# Designing a minibinder against a Brassicaceae LRR protein

The target is an F-box/LRR-repeat protein 15/At3g58940/PEG3-like LRR domain-containing protein from Brassicaceae.

Target sequence: MWIGIAYAHHVRELELNATSNNRETFRFPRSLYNCETLETLKLRAWVLVDVPSQACLKSLRTLHLHYVDYKDHSSFPNLLFGCPNLENLLLRHNQYYGQIFTIAVPSLRTLTIYDYNDGKDFVGYVINAPSLKYLNIHGFKALNCCLIENAPELVEANIDKSLR

Starting binder: NDDDNGMIIEIKLFLTPDDADKPDATVTLDLSSRKATLLLERPGAGGGRDVLEDAPIPADSDDDAILNEVLAELKRAVAAAYQ

This is the structural model for those sequences.
């Protein structure tokens, strides 16, 4: 099993960038959603996030999702549920995904969202992050569709209302 | 005339976080040509790099199999580096 190789060498950070000229996506390997040593995961561009319900990234503290595709509406919440110690989440979205992104992460300290999509009216974010200290939101549409349900420890919120 | 699969995947692996901003390994996969380039970056006095120019990608591989072969090549390269 090639995943055992990553464990033996203590892979701590993985960055994957896919570039496609025909709109095809590269499915991130399902076995890597169980890498116990991984502390930072950064996925960018033509990557398909297709997360099994039993994902387990126990050491993951930092997750960056830049312009990625999601297989279905359960993939995003399944990914977050699999990251019980996640501290930093960065989302960069530039298209309509047809879903509300629910960010329910008990350990989350910093949330950054770049969302410049001006498409459908019901694209939004629901934030339930009891440990959240820093919130950074960029993009006009993200301000209109963001509901903070629970963030009692919030220290700083930076909301950029400028159009890009 | 089957040249429309222009997908390039860049993978950067960080194994030993000793304050360097550089990855320990960079792999570039060109799925249309089925070629992989593995670049190993090792901490050292001169910041030396090892380059493995070509790694075979199995012809009948799906995306999981391709990435698993990349990890296998990385395992061999890392084992050589730590001997």
């Amino acid at each position: 099993m090639w995943i055992g190789i990553a464990y033996a060498h203590h892979v701590r950070e993985l960055e994957l960038n896919a570039t496609s000229n025909n709109r095809e996506t590269f499915r991130f390997p399902r076995s890597l959603y169980n890498c116990e040593t991984l502390e930072t995961l950064k996925l960018r561009a033509w990557v398909l996030v297709d997360v099994p319900s039993q994902a387990c990234l126990k050491s993951l503290r930092t997750l960056h999702l830049h312009y990625v595709d999601y297989k279905d509406h359960s993939s995003f919440p399944n990914l977050l549920f699999g990251c019980p110690n996640l501290e930093n989440l960065l989302l960069r979205h530039n298209q309509y995904y047809g879903q509300i992104f629910t960010i329910a992460v008990p350990s989350l300290r910093t949330l950054t969202i770049y969302d410049y999509n001006d498409g459908k009216d019901f694209v939004g974010y629901v934030i339930n992050a009891p440990s959240l200290k820093y919130l950074n939101i960029h993009g006009f549409k993200a301000l209109n569709c963001c509901l903070i349900e629970n963030a009692p420890e919030l220290v700083e919120a930076n909301i950029d209302k400028s159009l890009r | 005339n089957d040249d429309d699969n222009g997908m390039i995947i860049e993978i950067k692996l960080f194994l030993t976080p000793d304050d360097a901003d550089k990855p320990d390994a960079t792999v570039t996969l060109d799925l249309s040509s089925r070629k992989a380039t593995l670049l190993l970056e090792r901490p050292g006095a001169g910041g030396g790099r090892d380059v493995l120019e070509d790694a075979p990608i199995p012809a009948d591989s799906d995306d999981d199999a391709i990435l698993n072969e990349v990890l296998a090549e990385l395992k061999r390269a890392v084992a050589a580096a730590y001997q």

None of these binders has been made or assayed, and all structures and outcomes are computed.

## 1. What does I9L+L13R+L67W do to the starting binder?

It brings a predicted loss. Binder Ile9, Leu13 and Leu67 originally touch target Leu16 and Phe26, Leu14, and Pro29, respectively, while the variant has no reliable pose. A charge beside target Leu14 or a bulky ring beside Pro29 may fit this nonpolar surface poorly.

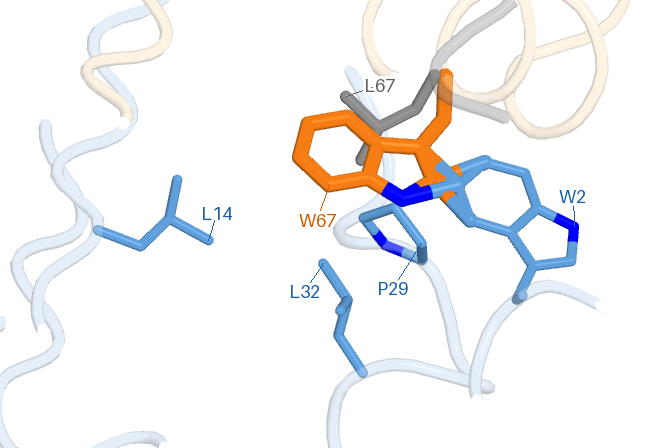
L67W near target Trp2, Leu14, Pro29 and Leu32, with the old side chain gray, the new one orange and target residues blue. The close-ups each come from a single predicted structure, whose polar contacts are dashed; the discussion ignores those that don't recur across predictions.

## 2. How does I11L+F14M+L31V fare?

It is inferior by the score. In the parent, the best design so far, Ile11 rests on target Leu16, Phe14 lies against target Glu13 and Glu15, and Leu31 makes no lasting contact. The variant cannot be placed with confidence, leaving the cause open.

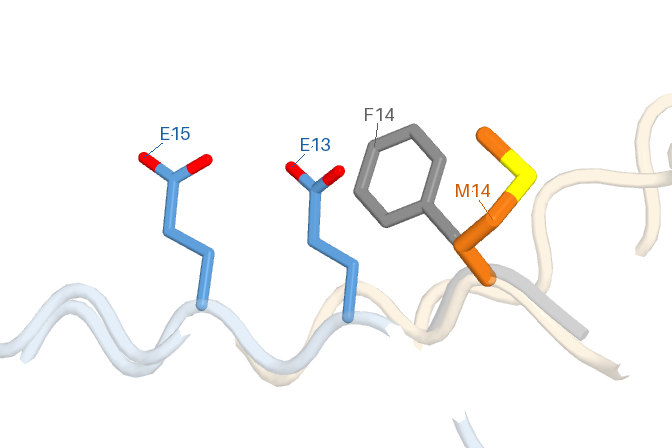
F14M beside target Glu13 and Glu15.

## 3. What comes of F14R+S33A+D50I?

The result is a predicted gain and a new parent. Binder Arg14 keeps the backbone hydrogen bonds to target Arg12 and Glu13, gives up contact with Glu15 and adds a salt bridge to Glu13. A positive charge plausibly suits this acidic patch, though the other substitutions, both off the interface, may contribute.

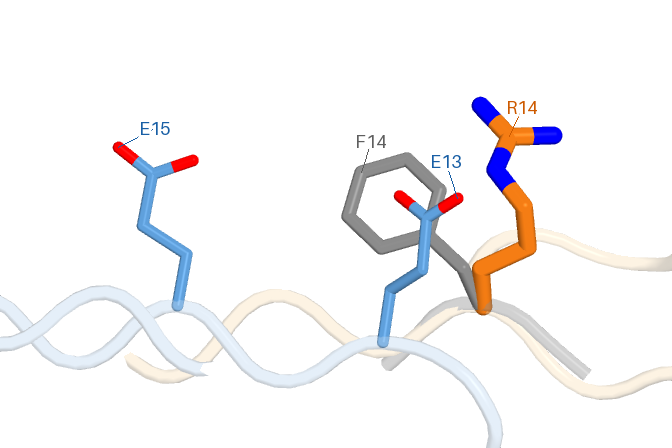
F14R beside target Glu13 and Glu15.

## 4. Does N1D+I9K help?

No, it is far less likely to bind, by the model. Binder Asn1 has no regular partner, but Ile9 nestles among target Leu16, Ala18 and Phe26. Burying a charged lysine there is probably costly, and no dependable pose emerges.

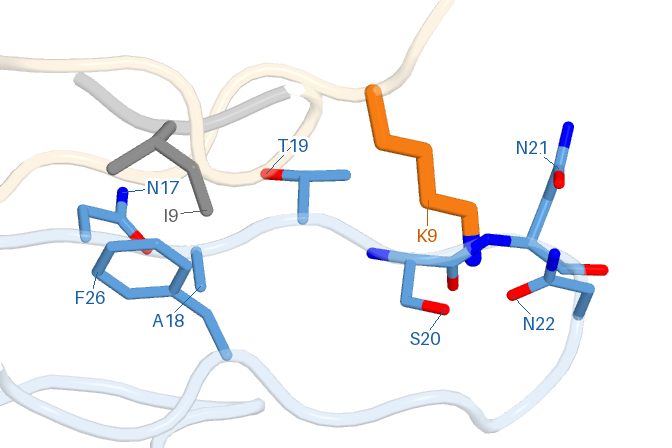
I9K laid onto the earlier design's pose, near target Ala18, Ser20 and Phe26.

## 5. What happens with N1A+M7A+A72L?

A large predicted loss follows. Of these binder residues, only Met7 contacts the target, along Glu24, Thr25 and Phe26. Alanine is too short to cover that stretch, which may explain why the variant's placement is uncertain.

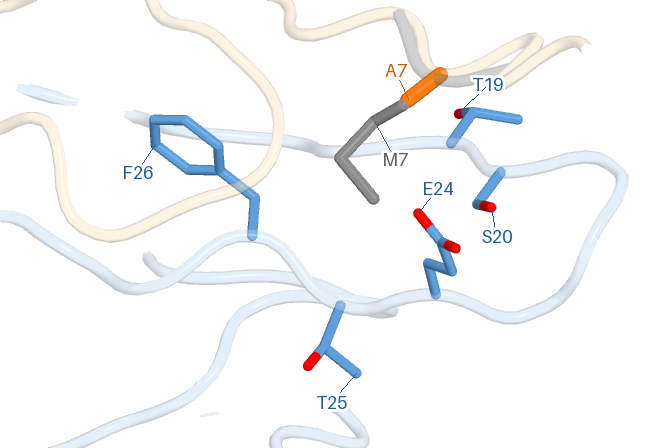
M7A near target Glu24, Thr25 and Phe26.

## 6. How does E10D+A45E+V78I compare?

It is superior by the score and becomes the parent. Binder Asp10 retains the backbone hydrogen bond to target Asn17, while positions 45 and 78 make no steady contact. Binder Pro17 newly meets target Arg12, but the substituted sites offer no clear explanation.

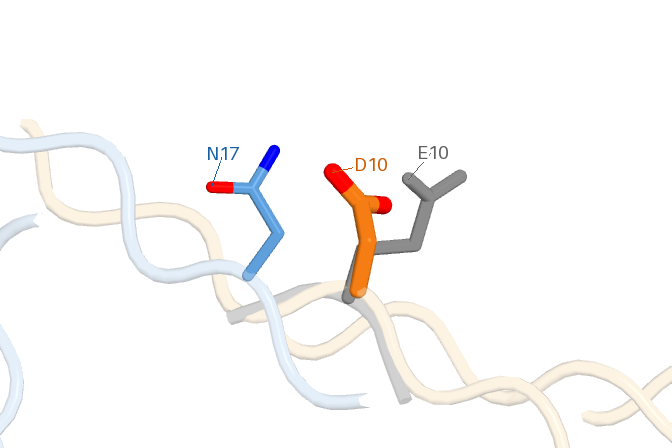
E10D beside target Asn17.

## 7. What is the effect of I11L+L15Y?

The variant is far inferior by the score. The parent's Ile11 fits against target Leu14 and Leu16, and its Leu15 against target His10 and Val11. Altered branching or a larger ring could disturb this fit, though there is no trustworthy pose to inspect.

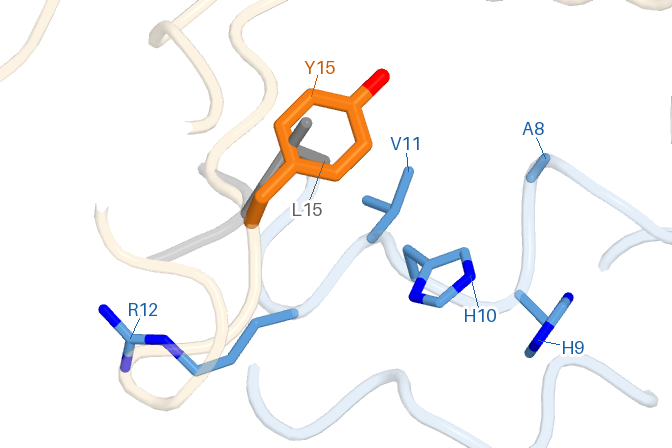
L15Y near target His9, His10 and Val11.

## 8. Does I8L+I11V+P43I help?

Yes, it gives a large predicted gain and is carried forward. Binder Leu8 keeps the backbone hydrogen bond to target Thr19, and the smaller Val11 still reaches target Leu14 and Leu16. Contacts do not explain the gain. Replacing proline at binder position 43, off the interface, might stabilize its helix.

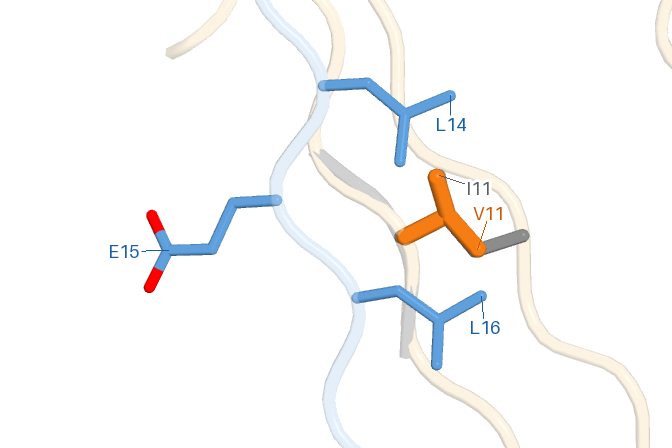
I11V near target Leu14, Glu15 and Leu16.

## 9. Where does D10E+E73Q+Y82Q lead?

It leads to a predicted loss. Binder Glu10 preserves the backbone bond to target Asn17, position 73 stays out of contact, and Gln82 loses tyrosine's faint touch on target Tyr7. Binder Leu15 and Asp64 actually gain contacts, so the interface gives little reason for the decline.

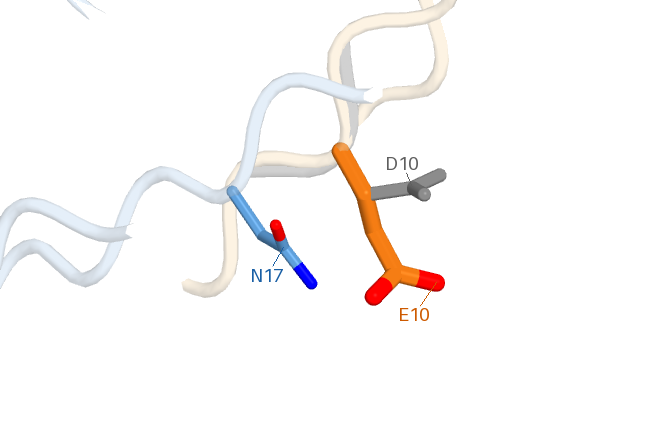
D10E beside target Asn17.

## 10. What about D10E+D30T?

This design is more likely to bind, by the model, and becomes the parent. Binder Glu10 still bonds to target Asn17 through the backbone and Thr30 has no steady partner, but the pose shifts. Binder Arg14 gains packing against target Arg12 and a salt bridge to Glu39, and binder Thr16 pairs with the backbone of target His10.

In exchange, binder Gly6, Ile9 and Val11 give up contacts with target Asn21, Leu16 and Leu14, respectively. Since D10E also appears in the loss of round 9, its companions seem to matter.

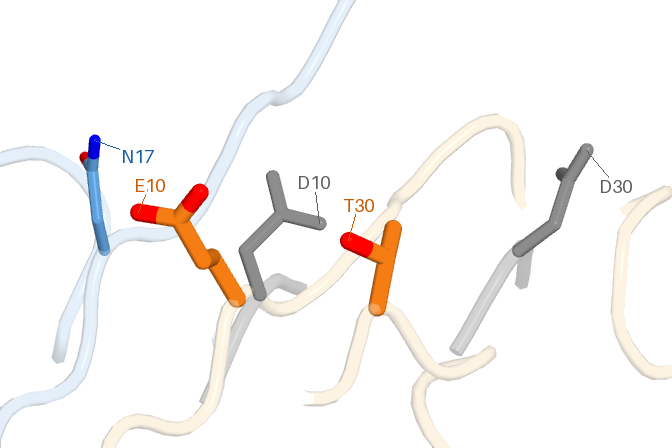
D10E+D30T, shown with target Asn17.

## 11. Does G6H+D18V+V51Y make a difference?

It is about level by the score, so the parent stays. Binder His6 adds contact with target Asn22, and binder Tyr51 settles against target Ala8. Binder Val18 trades a hydrogen bond to target His10 for packing. The added contact brings no evident benefit.

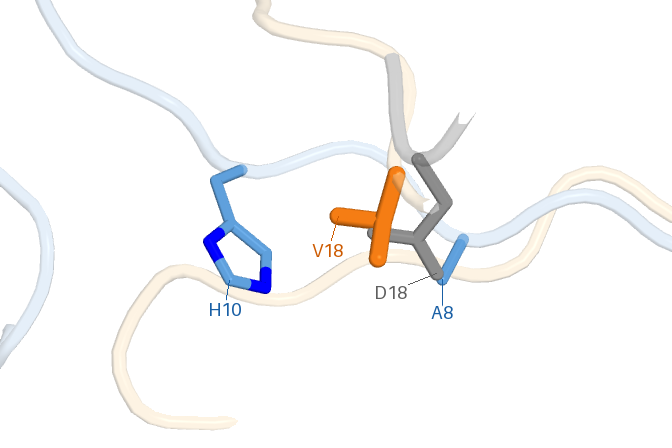
D18V near target Ala8 and His10.

## 12. How does N5S+D18I+I43L turn out?

Predicted binding is essentially unchanged, and the parent is kept. Binder Ile18 lies along target Ala8, His9 and His10, without aspartate's hydrogen bond to His10. Binder Ser5 loses a hydrogen bond to target Asn22, while binder Leu43 leaves target Val11 and only grazes Leu32. These changes may offset one another.

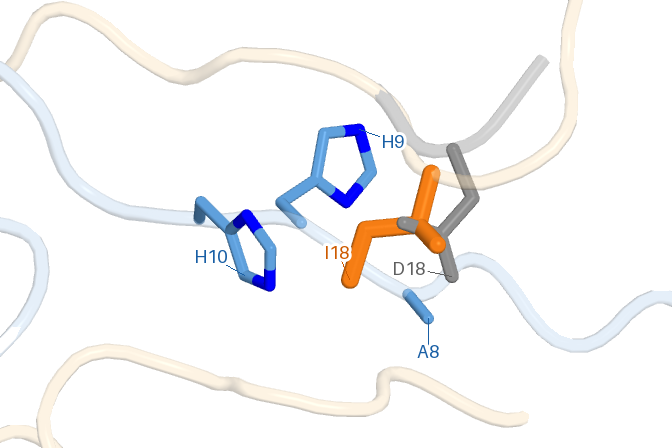
D18I near target Ala8, His9 and His10.

## 13. What follows from N5R+P17T?

It produces a large predicted loss. Binder Arg5 drops the hydrogen bond to target Asn22, and Thr17 loses proline's light touch on target Ala8 and His9. Binder Arg14 also lets go of target Glu39, and binder Asp18 loses its backbone bond to target Ala8. Proline's rigidity may help position this end of the strand.

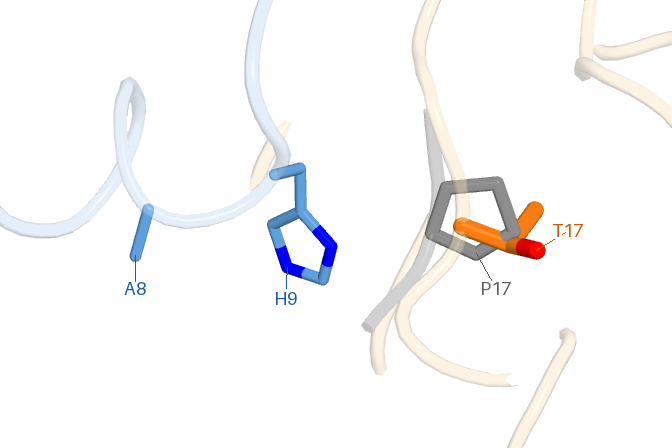
P17T near target Ala8 and His9.

## 14. What does A33R+I43M+R49T change?

It is about as likely to bind, by the model, and is not adopted. Binder Arg33 adds a salt bridge to target Glu24, and binder Thr49 a hydrogen bond to target His10. Losses may balance these: binder Met43 misses target Leu32, and hydrogen bonds to target Asn21 and Tyr7 disappear elsewhere.

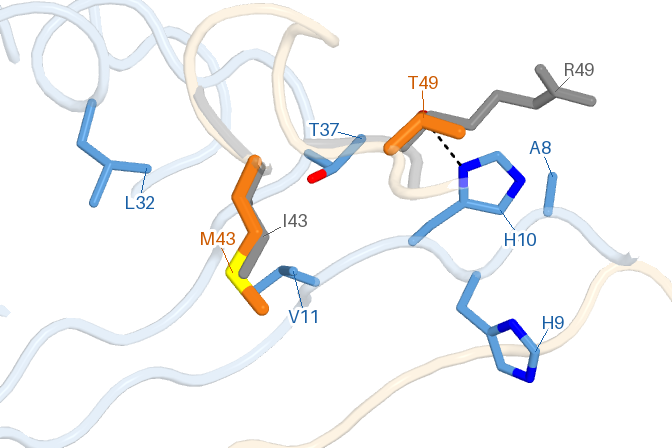
R49T+I43M near target Ala8, His10, Val11 and Leu32.

## 15. How does L8I+R14F+A33S perform?

Restoring these starting residues is far inferior by the score. In the parent, Leu8 pairs with target Thr19, Arg14 bridges to target Glu13 and Glu39, and Ala33 touches target Phe26. The variant has no convincing pose. Phenylalanine cannot form those salt bridges and serine may suit Phe26 less well, but neither effect is isolated.

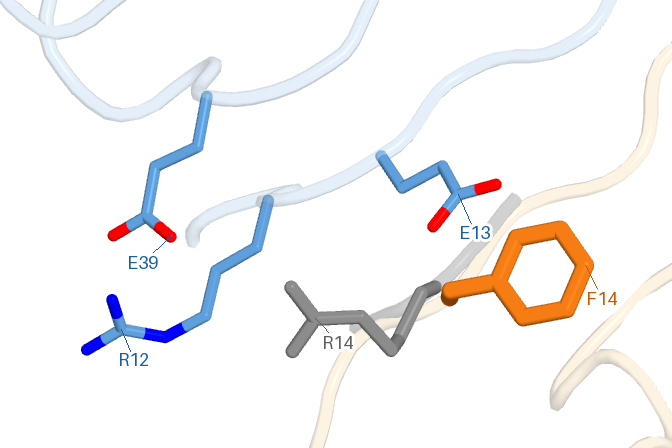
R14F near target Arg12, Glu13 and Glu39.

## 16. Is E10V+E41F+I78V useful?

No, it causes a large predicted loss. The parent's Glu10 bonds to the backbone of target Asn17, while its Glu41 and Ile78 lean on target Pro29 and His9, respectively. With the variant's position unresolved, any of the substitutions could be responsible.

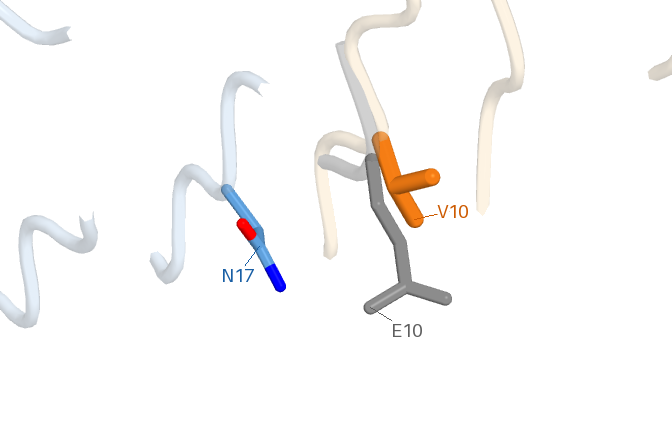
E10V beside target Asn17.

## 17. What results from N5K+D54N?

The design is far less likely to bind, by the model. Binder loop residues Asn5 and Asp54 hydrogen-bond to target Asn22 and Tyr7, respectively, and the variant lacks a reliable pose. Neutral asparagine may be a weaker partner for that tyrosine, or a long, positive side chain may be unwelcome at binder position 5, as round 13 also hints.

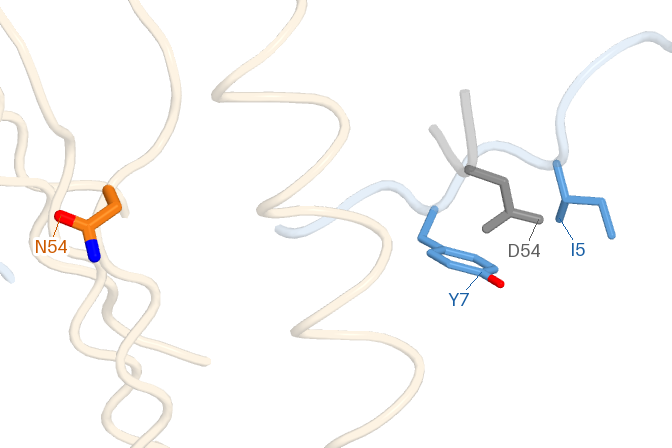
D54N laid onto the earlier design's pose, near target Ile5 and Tyr7.

## 18. How does V11I+R14Y+D18E fare?

There is no clear predicted change, and the parent stays. Binder Ile11 still meets target Leu16, and binder Glu18 keeps the hydrogen bonds to target Ala8 and His10. Binder Tyr14 loses the salt bridges but retains backbone bonds and packing with target Arg12 and Glu13, suggesting that the charge is dispensable in this setting.

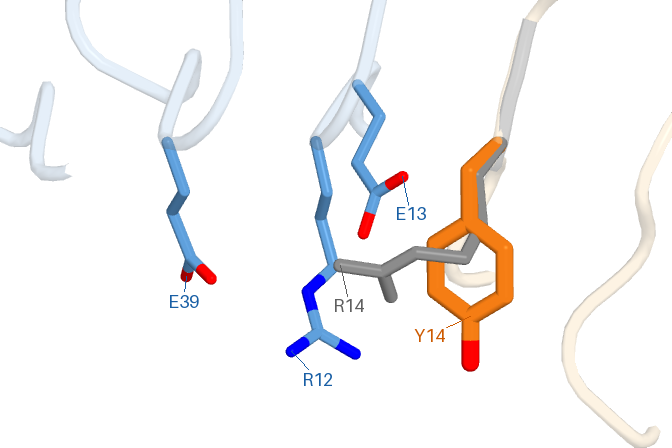
R14Y near target Arg12, Glu13 and Glu39.

## Which design comes out ahead?

The design from round 10 is best, and is far superior to the start by the score. It carries I8L+I11V+F14R+D30T+S33A+P43I+A45E+D50I+V78I, with position 10 back at glutamate.

Final binder: NDDDNGMLIEVKLRLTPDDADKPDATVTLTLSARKATLLLERIGEGGGRIVLEDAPIPADSDDDAILNEVLAELKRAIAAAYQ

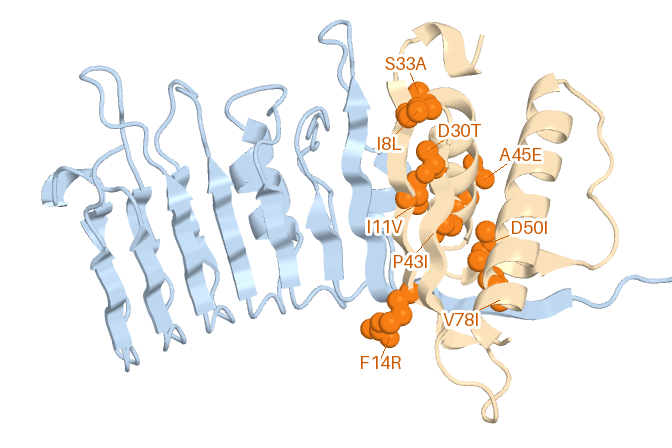
The final complex, with the target pale blue, the binder pale orange and side chains that differ from the start as orange spheres.

## What does this target want from a binder?

The predictions favor a strand and its flanking loops, binder positions 6 to 18, pairing backbone to backbone along the target from Asn21 to Ala8. Binder positions 47 to 52 add backbone bonds to target Tyr7, His9, Val11, Glu36 and Thr37.

They also favor nonpolar side chains at binder positions 7, 9, 11, 13 and 15, covering target Phe26, Ala18, Leu16, Leu14 and Val11, with support from the binder's Ala33, Ala36, Leu40 and Ile43. Position 11 accepts valine or isoleucine. At position 14, arginine complements target Glu13 and Glu39, though tyrosine appears tolerated. Binder position 18 keeps its backbone bond with either acidic or branched nonpolar side chains.

The binder changes to avoid, all inferred from combined substitutions, are positive charges at positions 5, 9 and 13, leucine at 11, tyrosine at 15, shortening Met7, and replacing Pro17 or Asp54. Extra contacts at the edges do not necessarily improve predicted binding, so preserving the paired strand and its nonpolar face comes first.